# A nanobody against a phage tail assembly chaperone: replacements across the interface

The target was a tail assembly chaperone from an unclassified member of the Caudoviricetes, the tailed phages; the chain shown may be one domain of it. The binder was a nanobody of 118 residues.

Target sequence: MTMNKTTGQFETADGTVHEGIRIMLQDKLQLERTARIKKWDVQESPFTTTAFLVWHAAKREKITELSFEEFSDQIIDATMDTEGDDSDLAQS

Starting binder sequence: EVQLQASGGGLVQPGGSLRLSCAASGITLSFYSMSWYRQAPGKQREVVATIGGSGRTKYQDSVEGRFTISRDMAKNTVYLQMNSLKPEDTAVYFCNAEDIIFPGTEYWGQGTQVTVSS

A model of the two together, with the target as the first chain:
Amino acid sequence: MTMNKTTGQFETADGTVHEGIRIMLQDKLQLERTARIKKWDVQESPFTTTAFLVWHAAKREKITELSFEEFSDQIIDATMDTEGDDSDLAQS
Amino acid sequence: EVQLQASGGGLVQPGGSLRLSCAASGITLSFYSMSWYRQAPGKQREVVATIGGSGRTKYQDSVEGRFTISRDMAKNTVYLQMNSLKPEDTAVYFCNAEDIIFPGTEYWGQGTQVTVSS
């Protein structure tokens, strides 16, 4: 059984794509805390949830200096994937 | 409660086509890596195709070019279009959802039988 990882990516308005951003436990814990404070319904807010996780990881990795609000206003899109299912298919 | 309901299996001749569906409830597809697995008698379950949160797809080498995984976000449903079917594709096919945010948490659907024989 391979350990799966959460990764994120985002595209800026100038067409630049930042990918391979590792979303760590600390980013997930901060989502949980922030969602409680902001009263986000994580299950019904897929875009906010995804944007926050990708942003928080990107900020921690110093890929962006933007605040969450600025990031949300300026990026074209943010998505997440798991790494590990891809590895399993590549190996089979 | 999370439920994955797979359907669309059947008996087809070699060269035929089938479309499998996996209707999901209790999850949002954006947060899940959705996969089709298959298990032939006496063999281990193997992953056939995966569609990630971004919509990126991956395929087992033996089905690439013949199978297409896709999803309809409005219907919360994942599909496997299987073309140019071969006897080797005979198996029970299962839908799987793995949590992207908390990998390792998985849900499985009931299997649907695909039989390819002349």

Nothing here was measured in a laboratory: the structures, and the call on each replacement, were computed by a model. Residues are numbered sequentially along each chain, not by an antibody scheme.

## The binding site

In the starting model, all three binder loops met the target. In CDR1, T28 hydrogen-bonded through its side chain to the backbone of target Q43 and packed on P46, while F31 packed on P46 and T49; these target residues lie in a helix. In CDR2, G53 and S54 hydrogen-bonded to D81 on a target strand, and S54 also packed on T79. K58, and V47 in the framework, packed on L89. In CDR3, E98 hydrogen-bonded to N4, I100 and I101 lay along T6, K28, L53 and the strand from M80 to T82, F102 packed on K28, and P103 packed on N4.

Each step below was compared with the reference, meaning the best design up to that point.

## CDR1, the CDR2 turn and the CDR3 tip

Step 1 combined S33->T + G52->A + S54->T. In the reference, S33 lightly touched target T82 and G52 lightly touched D81. S54 packed on T79 and hydrogen-bonded to D81 through both backbone and side chain. With these three replacements in the binder, predicted binding went down sharply, and the reference was kept. The model found no reliable placement for the variant, so there were no new contacts to read. Threonine keeps serine's hydroxyl, so crowding from the added methyl groups is a more likely cause than a lost polar group.

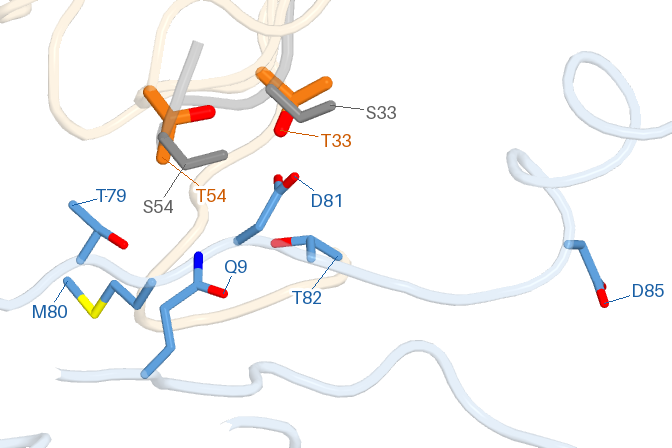
S54->T and S33->T near target residues T79, M80, D81 and T82, with the old side chains gray, the new ones orange and the target's residues blue. These views use one predicted model apiece and draw its polar contacts as dashes; the discussion ignores those that don't recur across predictions.

Step 2 combined S30->I + F31->L + I100->L. S30 only grazed P46, F31 packed on P46 and T49, and I100 held a backbone hydrogen bond to T6 while packing on M80, D81 and T82. Set against the reference, this variant was predicted to be the superior binder, and it became the new reference. I30 now packed on P46 and F47, L31 added Q43 to its contacts, and L100 added T6. G53 gained a backbone-to-backbone hydrogen bond with M80, while I101 lost its packing on M80. The wider nonpolar contact probably helped, though the three replacements were not separated.

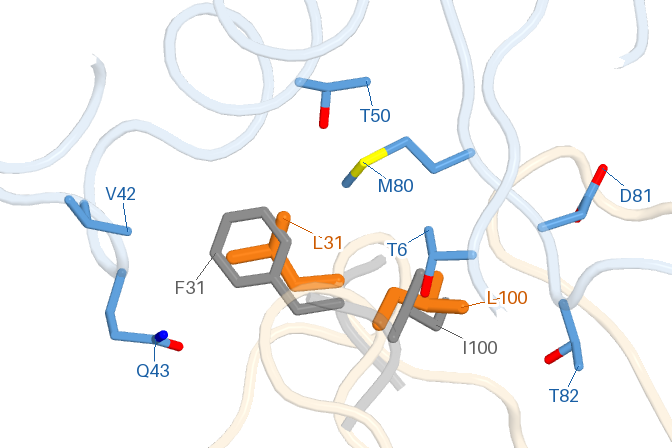
F31->L and I100->L with target residues T6, Q43, M80, D81 and T82.

Step 3 combined G53->P + P103->R. G53 held backbone hydrogen bonds to M80 and D81, and P103 lightly touched T6 and K28. Taken as a pair, the replacements appeared to disfavor binding strongly in the model, and the reference stood. No dependable placement was found. Proline is rigid and lacks the backbone N-H of other residues, so it may have been unable to keep glycine's hydrogen bonds.

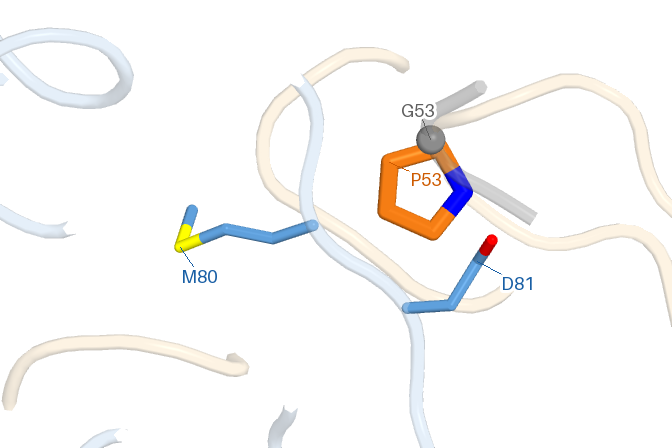
G53->P with target residues M80 and D81.

Step 4 combined T28->S + T50->E. T28 hydrogen-bonded to the backbone of Q43 and packed on P46, and T50 lightly touched L89. Together these replacements appeared to improve predicted binding, and the variant became the reference. S28 kept its packing on P46 but lost the bond to Q43, while E50 formed a hydrogen bond to T82. That new polar contact is a plausible source of the gain, although neither replacement was tested alone.

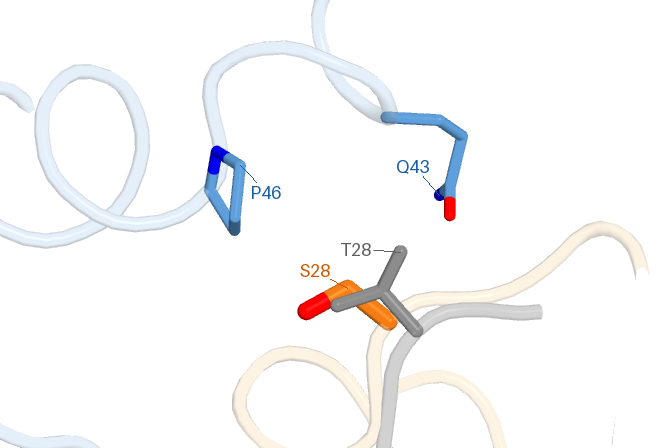
T28->S with target residues Q43 and P46.

## Positions 50 and 52, and the contact with N4

Step 5 combined E50->T + G52->Q + P103->Q. E50 hydrogen-bonded to T82, G52 lightly touched M80 and D81, and P103 packed on N4. The variant was thought to leave the binder less able to bind the target, again as a prediction, and was not carried forward. T50 fell back to a light touch on L89. Q52 packed on D81 and hydrogen-bonded to T82 and its backbone, and Q103 hydrogen-bonded to the backbone of N4. L31 lost T49 and L100 lost T6. The contacts do not settle why these new bonds failed to compensate.

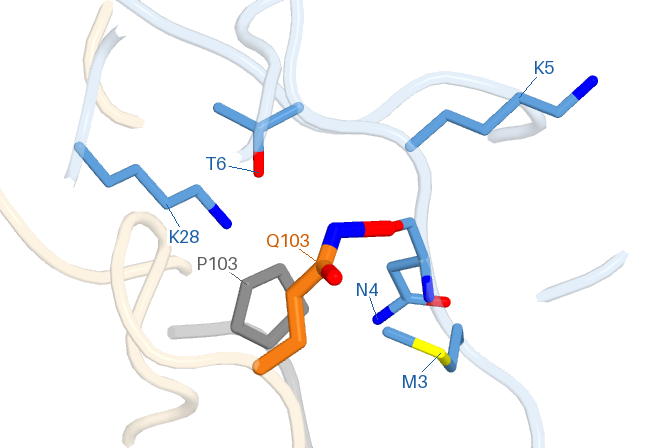
P103->Q with target residues N4, T6 and K28.

Step 6 combined G52->Q + P103->Q, leaving E50 in place. The old contacts were the same: a light touch from G52 on M80 and D81, and packing of P103 on N4. With this pair in the binder, predicted binding went down, and the reference did not change. Q52 packed on D81 and T82 and hydrogen-bonded to the backbone of T82, while Q103 kept N4 and bonded to its backbone. I101 regained M80, but L100 lost T6. The loss of E50 was therefore not needed for a decline; one possibility is that two flexible polar side chains cost more than their bonds returned.

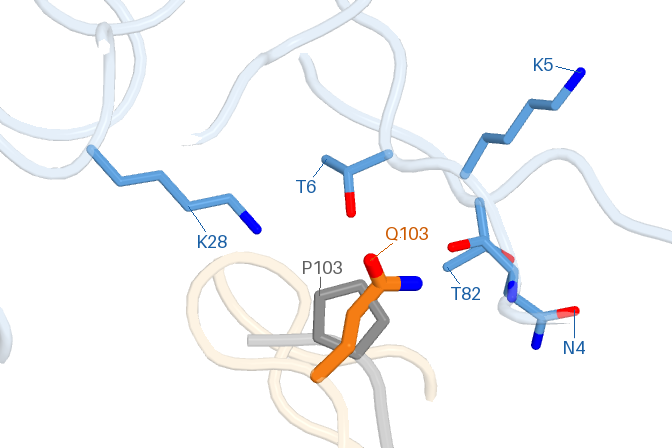
P103->Q with target residues N4, T6, K28 and T82.

Step 7 combined L31->F + E50->Q. L31 packed on Q43, P46 and T49, and E50 hydrogen-bonded to T82. Compared with the reference, the variant was predicted to be a far inferior binder, and it was set aside. F31 kept P46 and T49 but lost Q43. Q50 packed on L89 in place of the bond to T82, and L100 lost T6. The larger, flat aromatic ring may suit this patch less well than leucine, but the change at position 50 could equally have contributed.

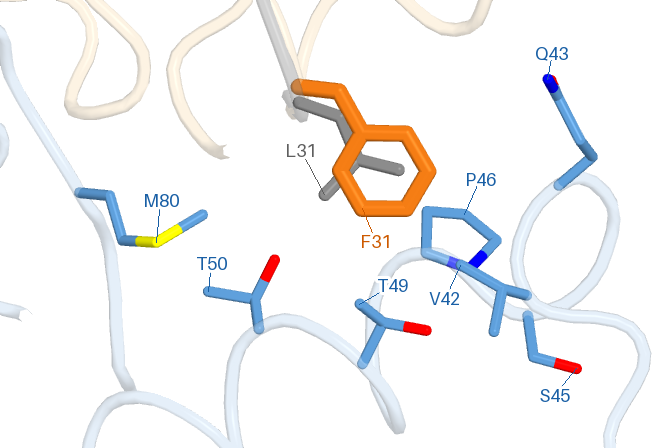
L31->F with target residues Q43, P46 and T49.

Step 8 combined S33->A + E98->L. S33 lightly touched T82, and E98 hydrogen-bonded to N4. Taken together, the two appeared to favor binding in the model, and the variant became the reference. A33 touched T82 as lightly as before, L98 packed on N4 instead of bonding to it, and K58 gained a hydrogen bond to T82. Leucine's nonpolar bulk may suit the surface around N4, though S33->A was not isolated from it.

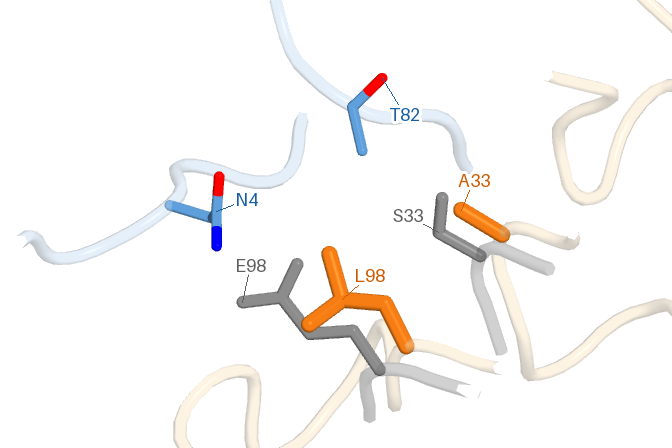
E98->L and S33->A with target residues N4 and T82.

## From the helix patch to the D81 strand

Step 9 combined I30->L + G52->R + S54->L. I30 packed on P46 and F47, G52 lightly touched M80 and D81, and S54 packed on T79 and hydrogen-bonded to D81. The set appeared to impair predicted binding severely, and the reference was retained. The model gave no trustworthy placement. Leucine cannot replace the side-chain hydrogen bonding of S54, which may have mattered, but the three effects cannot be told apart.

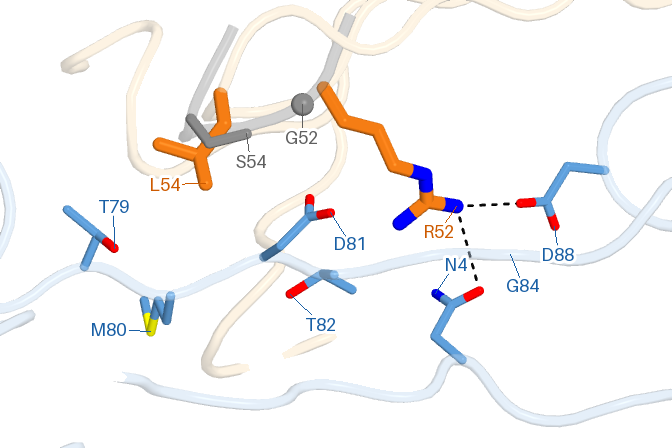
S54->L and G52->R with target residues T79, M80, D81 and T82.

Step 10 combined S28->T + I30->Y + E50->T. S28 packed on P46, I30 on P46 and F47, and E50 hydrogen-bonded to T82. The variant was thought to leave the binder less able to bind, by prediction, and was dropped. T28 still packed on P46. Y30 reached further, packing on P46, F47, T50 and T79 and hydrogen-bonding to D77 and the backbone of A78. T50 had no steady target contact, K58 lost its bond to T82, and L100 lost T6. The lost polar contacts at T82 may have outweighed tyrosine's gains.

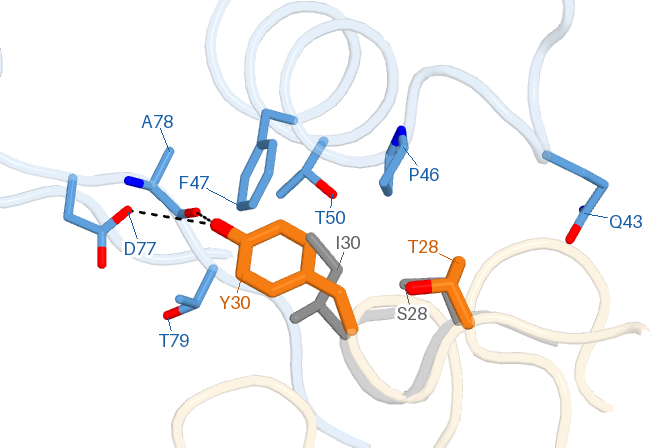
I30->Y and S28->T with target residues P46, F47, T50, D77, A78 and T79.

Step 11 combined G53->E + R56->Y. G53 held backbone hydrogen bonds to M80 and D81, and R56 formed a salt bridge with E19. With both replacements made, predicted binding went down by a wide margin, and the reference stayed. No firm placement emerged. Glutamate would bring negative charge close to the acidic D81, a likely source of repulsion.

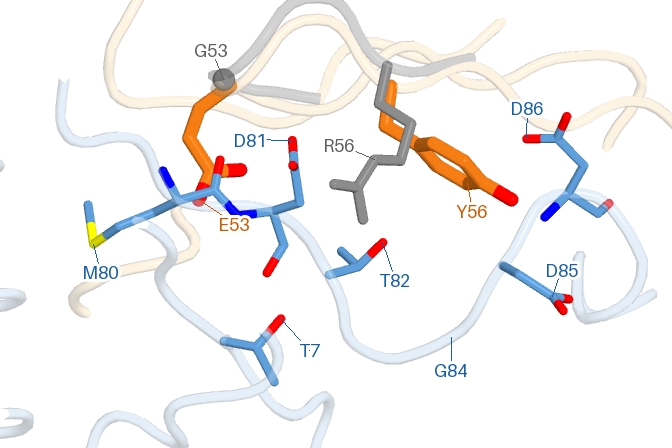
G53->E and R56->Y, with the variant laid onto the earlier design's pose, near target residues M80, D81 and T82.

Step 12 combined S28->A + R56->F. S28 packed on P46, and R56 formed its salt bridge with E19. Against the reference, the variant was predicted to be much the inferior binder, and it was not adopted. A28 still packed on P46, but F56 only brushed D81, and K58 lost its hydrogen bond to T82. Phenylalanine has no charge with which to pair with E19, which probably contributed.

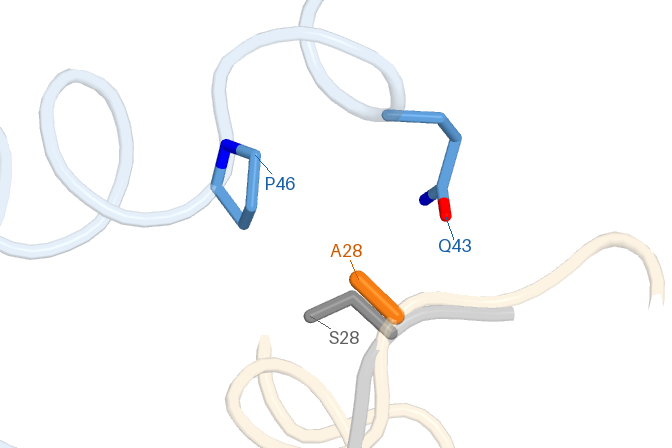
S28->A with target residues Q43 and P46.

Step 13 combined L31->F + E50->Q + R56->T. L31 packed on Q43, P46 and T49, E50 hydrogen-bonded to T82, and R56 paired with E19. As a group, these replacements appeared to disfavor binding heavily in the model, and the reference held. F31 lost Q43, Q50 only grazed T82 and L89, and T56 only grazed D81. Contacts also disappeared between K58 and T82, L100 and T6, and P103 and N4. Loss of arginine's positive charge is one likely factor among several.

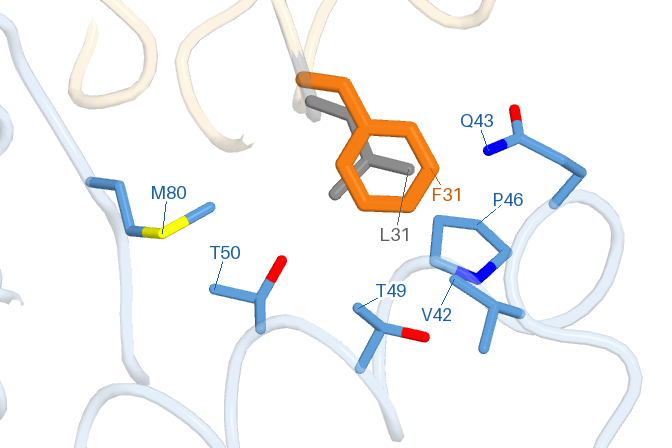
L31->F with target residues Q43, P46 and T49.

Step 14 combined I30->D + E50->Q + G53->P. I30 packed on P46 and F47, E50 hydrogen-bonded to T82, and G53 held its backbone bonds to M80 and D81. The combination appeared to impair predicted binding greatly, and it was not kept. D30 made only faint contact with P46, F47 and T50. Q50 retained a bond to T82, while P53 packed on M80 without either backbone bond. I101 gained T49, but L100 lost T6 and P103 lost N4. A charged aspartate is probably a poor match for the nonpolar surface of P46 and F47.

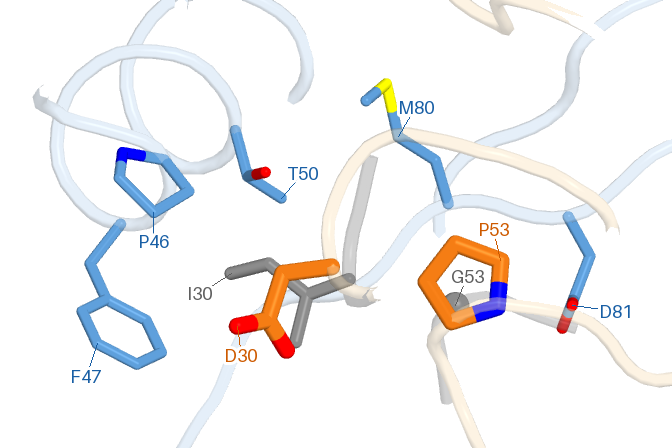
I30->D and G53->P with target residues P46, F47, M80 and D81.

## CDR3 and the outer edge of CDR2

Step 15 combined L98->E + L100->V. L98 packed on N4, and L100 held a backbone hydrogen bond to T6 while packing on T6, M80, D81 and T82. The variant was thought to leave the binder less able to bind, in the model's estimate, and the reference remained. E98 hydrogen-bonded to N4, and V100 kept all but its packing on T6. S54 and I101 gained contacts with M80, and I101 also bonded to T6, but E50 and K58 lost their bonds to T82 and G53 lost its bond to M80. Valine's smaller side chain may explain the lost packing on T6.

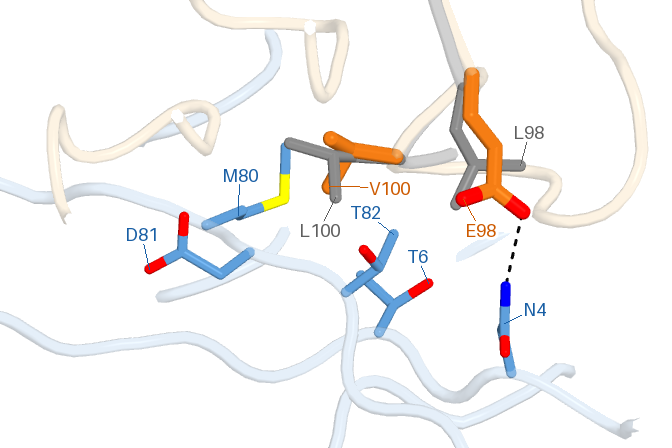
L100->V and L98->E with target residues N4, T6, M80, D81 and T82.

Step 16 combined L31->I + S54->Y. L31 packed on Q43, P46 and T49, and S54 packed on T79 and hydrogen-bonded to D81. With this pair in the binder, predicted binding went down steeply, and the reference was unchanged. The model could not place the variant reliably. Tyrosine is far larger than serine and may not have fitted where S54 sat.

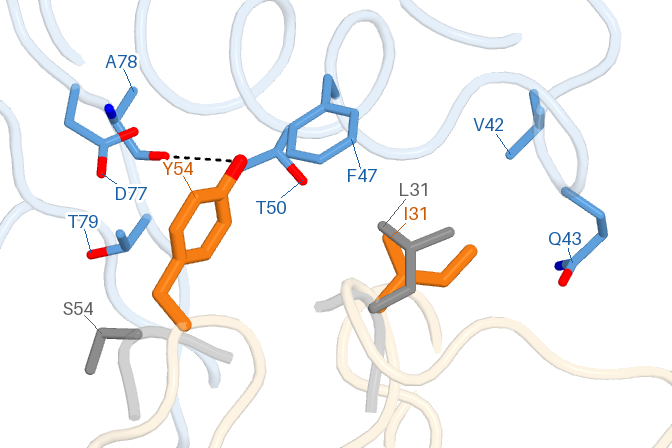
L31->I and S54->Y with target residues Q43, F47, T50 and T79.

Step 17 combined G52->Q + P103->Q, the pair from step 6, now in the newer reference. G52 lightly touched M80 and D81, and P103 packed on N4. Judged against that reference, the variant was predicted to be greatly inferior, and it was not carried forward. Q52 and Q103 formed the same contacts as in step 6, and R56 gained a salt bridge with D81. However, E50 and K58 lost their bonds to T82, and L98 lost N4. These losses may account for a larger decline than before.

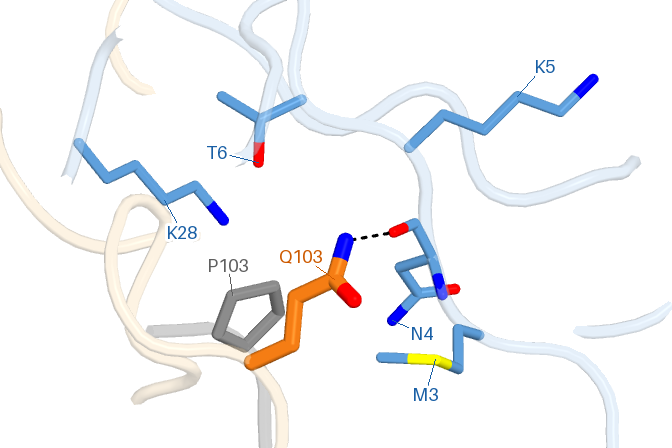
P103->Q with target residues N4, T6 and K28.

Step 18 combined R56->K + Y59->I. R56 formed a salt bridge with E19, and Y59 lightly touched D86 and L89. Taken as a pair, the replacements appeared to be roughly neutral for predicted binding, and the reference was left as it was. K56 packed on D81 rather than pairing with E19, and I59 had no steady contact. Lysine keeps the positive charge, which may be why so little changed.

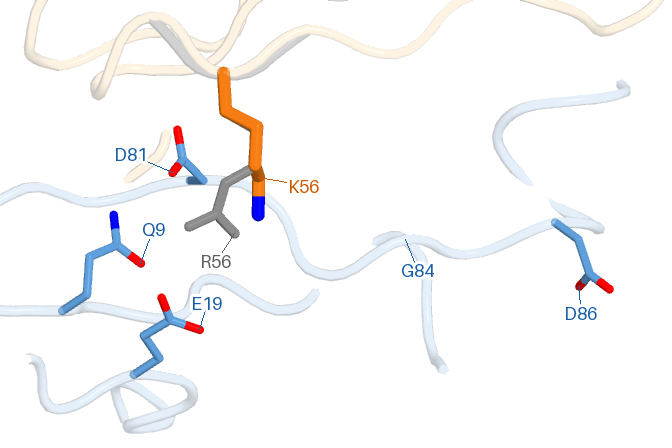
R56->K with target residues E19 and D81.

Step 19 combined S28->E + L98->A + D99->G. S28 packed on P46, L98 packed on N4, and D99 had no steady target contact. The set appeared to impair predicted binding substantially, and the reference was kept. E28 still packed on P46, but neither A98 nor G99 had a steady contact, and P103 lost N4. Alanine is probably too short to replace leucine's packing.

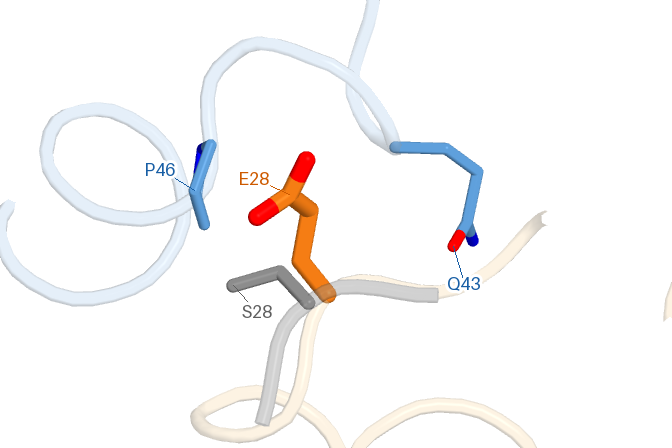
S28->E with target residues Q43 and P46.

## The final design

The best design was the one reached at step 8. It differed from the start by T28->S, S30->I, F31->L, S33->A, T50->E, E98->L and I100->L, and was predicted to bind far better than the start.

Final binder sequence: EVQLQASGGGLVQPGGSLRLSCAASGISLILYAMSWYRQAPGKQREVVAEIGGSGRTKYQDSVEGRFTISRDMAKNTVYLQMNSLKPEDTAVYFCNALDLIFPGTEYWGQGTQVTVSS

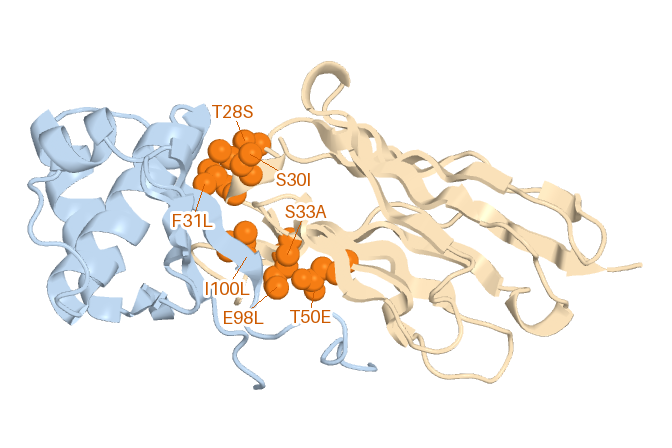
The whole final complex, with the target pale blue, the binder pale orange and the side chains that differ from the start shown as orange spheres.

## What this target wants from a binder

The predictions favor a nonpolar CDR1 against the helix around P46. Isoleucine at 30 and leucine at 31 did best there; aspartate at 30 lost most of its contact, and tyrosine made more contacts without a predicted gain. Position 28 needs only something small: serine served, and its packing on P46 survived every replacement.

On the D81 strand, the predictions favor keeping G53 and S54. Every replacement at either position came with a large predicted loss, always in company. G52 is also best left small, as alanine, glutamine and arginine all appeared in weaker variants. Glutamate at 50 and lysine at 58 can both hydrogen-bond to T82, and position 56 seems to want a positive charge: lysine was tolerated, whereas tyrosine, phenylalanine and threonine accompanied large losses.

In CDR3, leucine is favored at 98, against N4, and at 100, along T6 and the strand from M80 to T82. Proline at 103 did better than arginine or glutamine, even though glutamine added a hydrogen bond.

The things to avoid are bulk or rigidity in the CDR2 turn, negative charge near D81, and trading established contacts for extra polar ones. Because replacements were always made in groups, each of these single-position lessons remains an inference.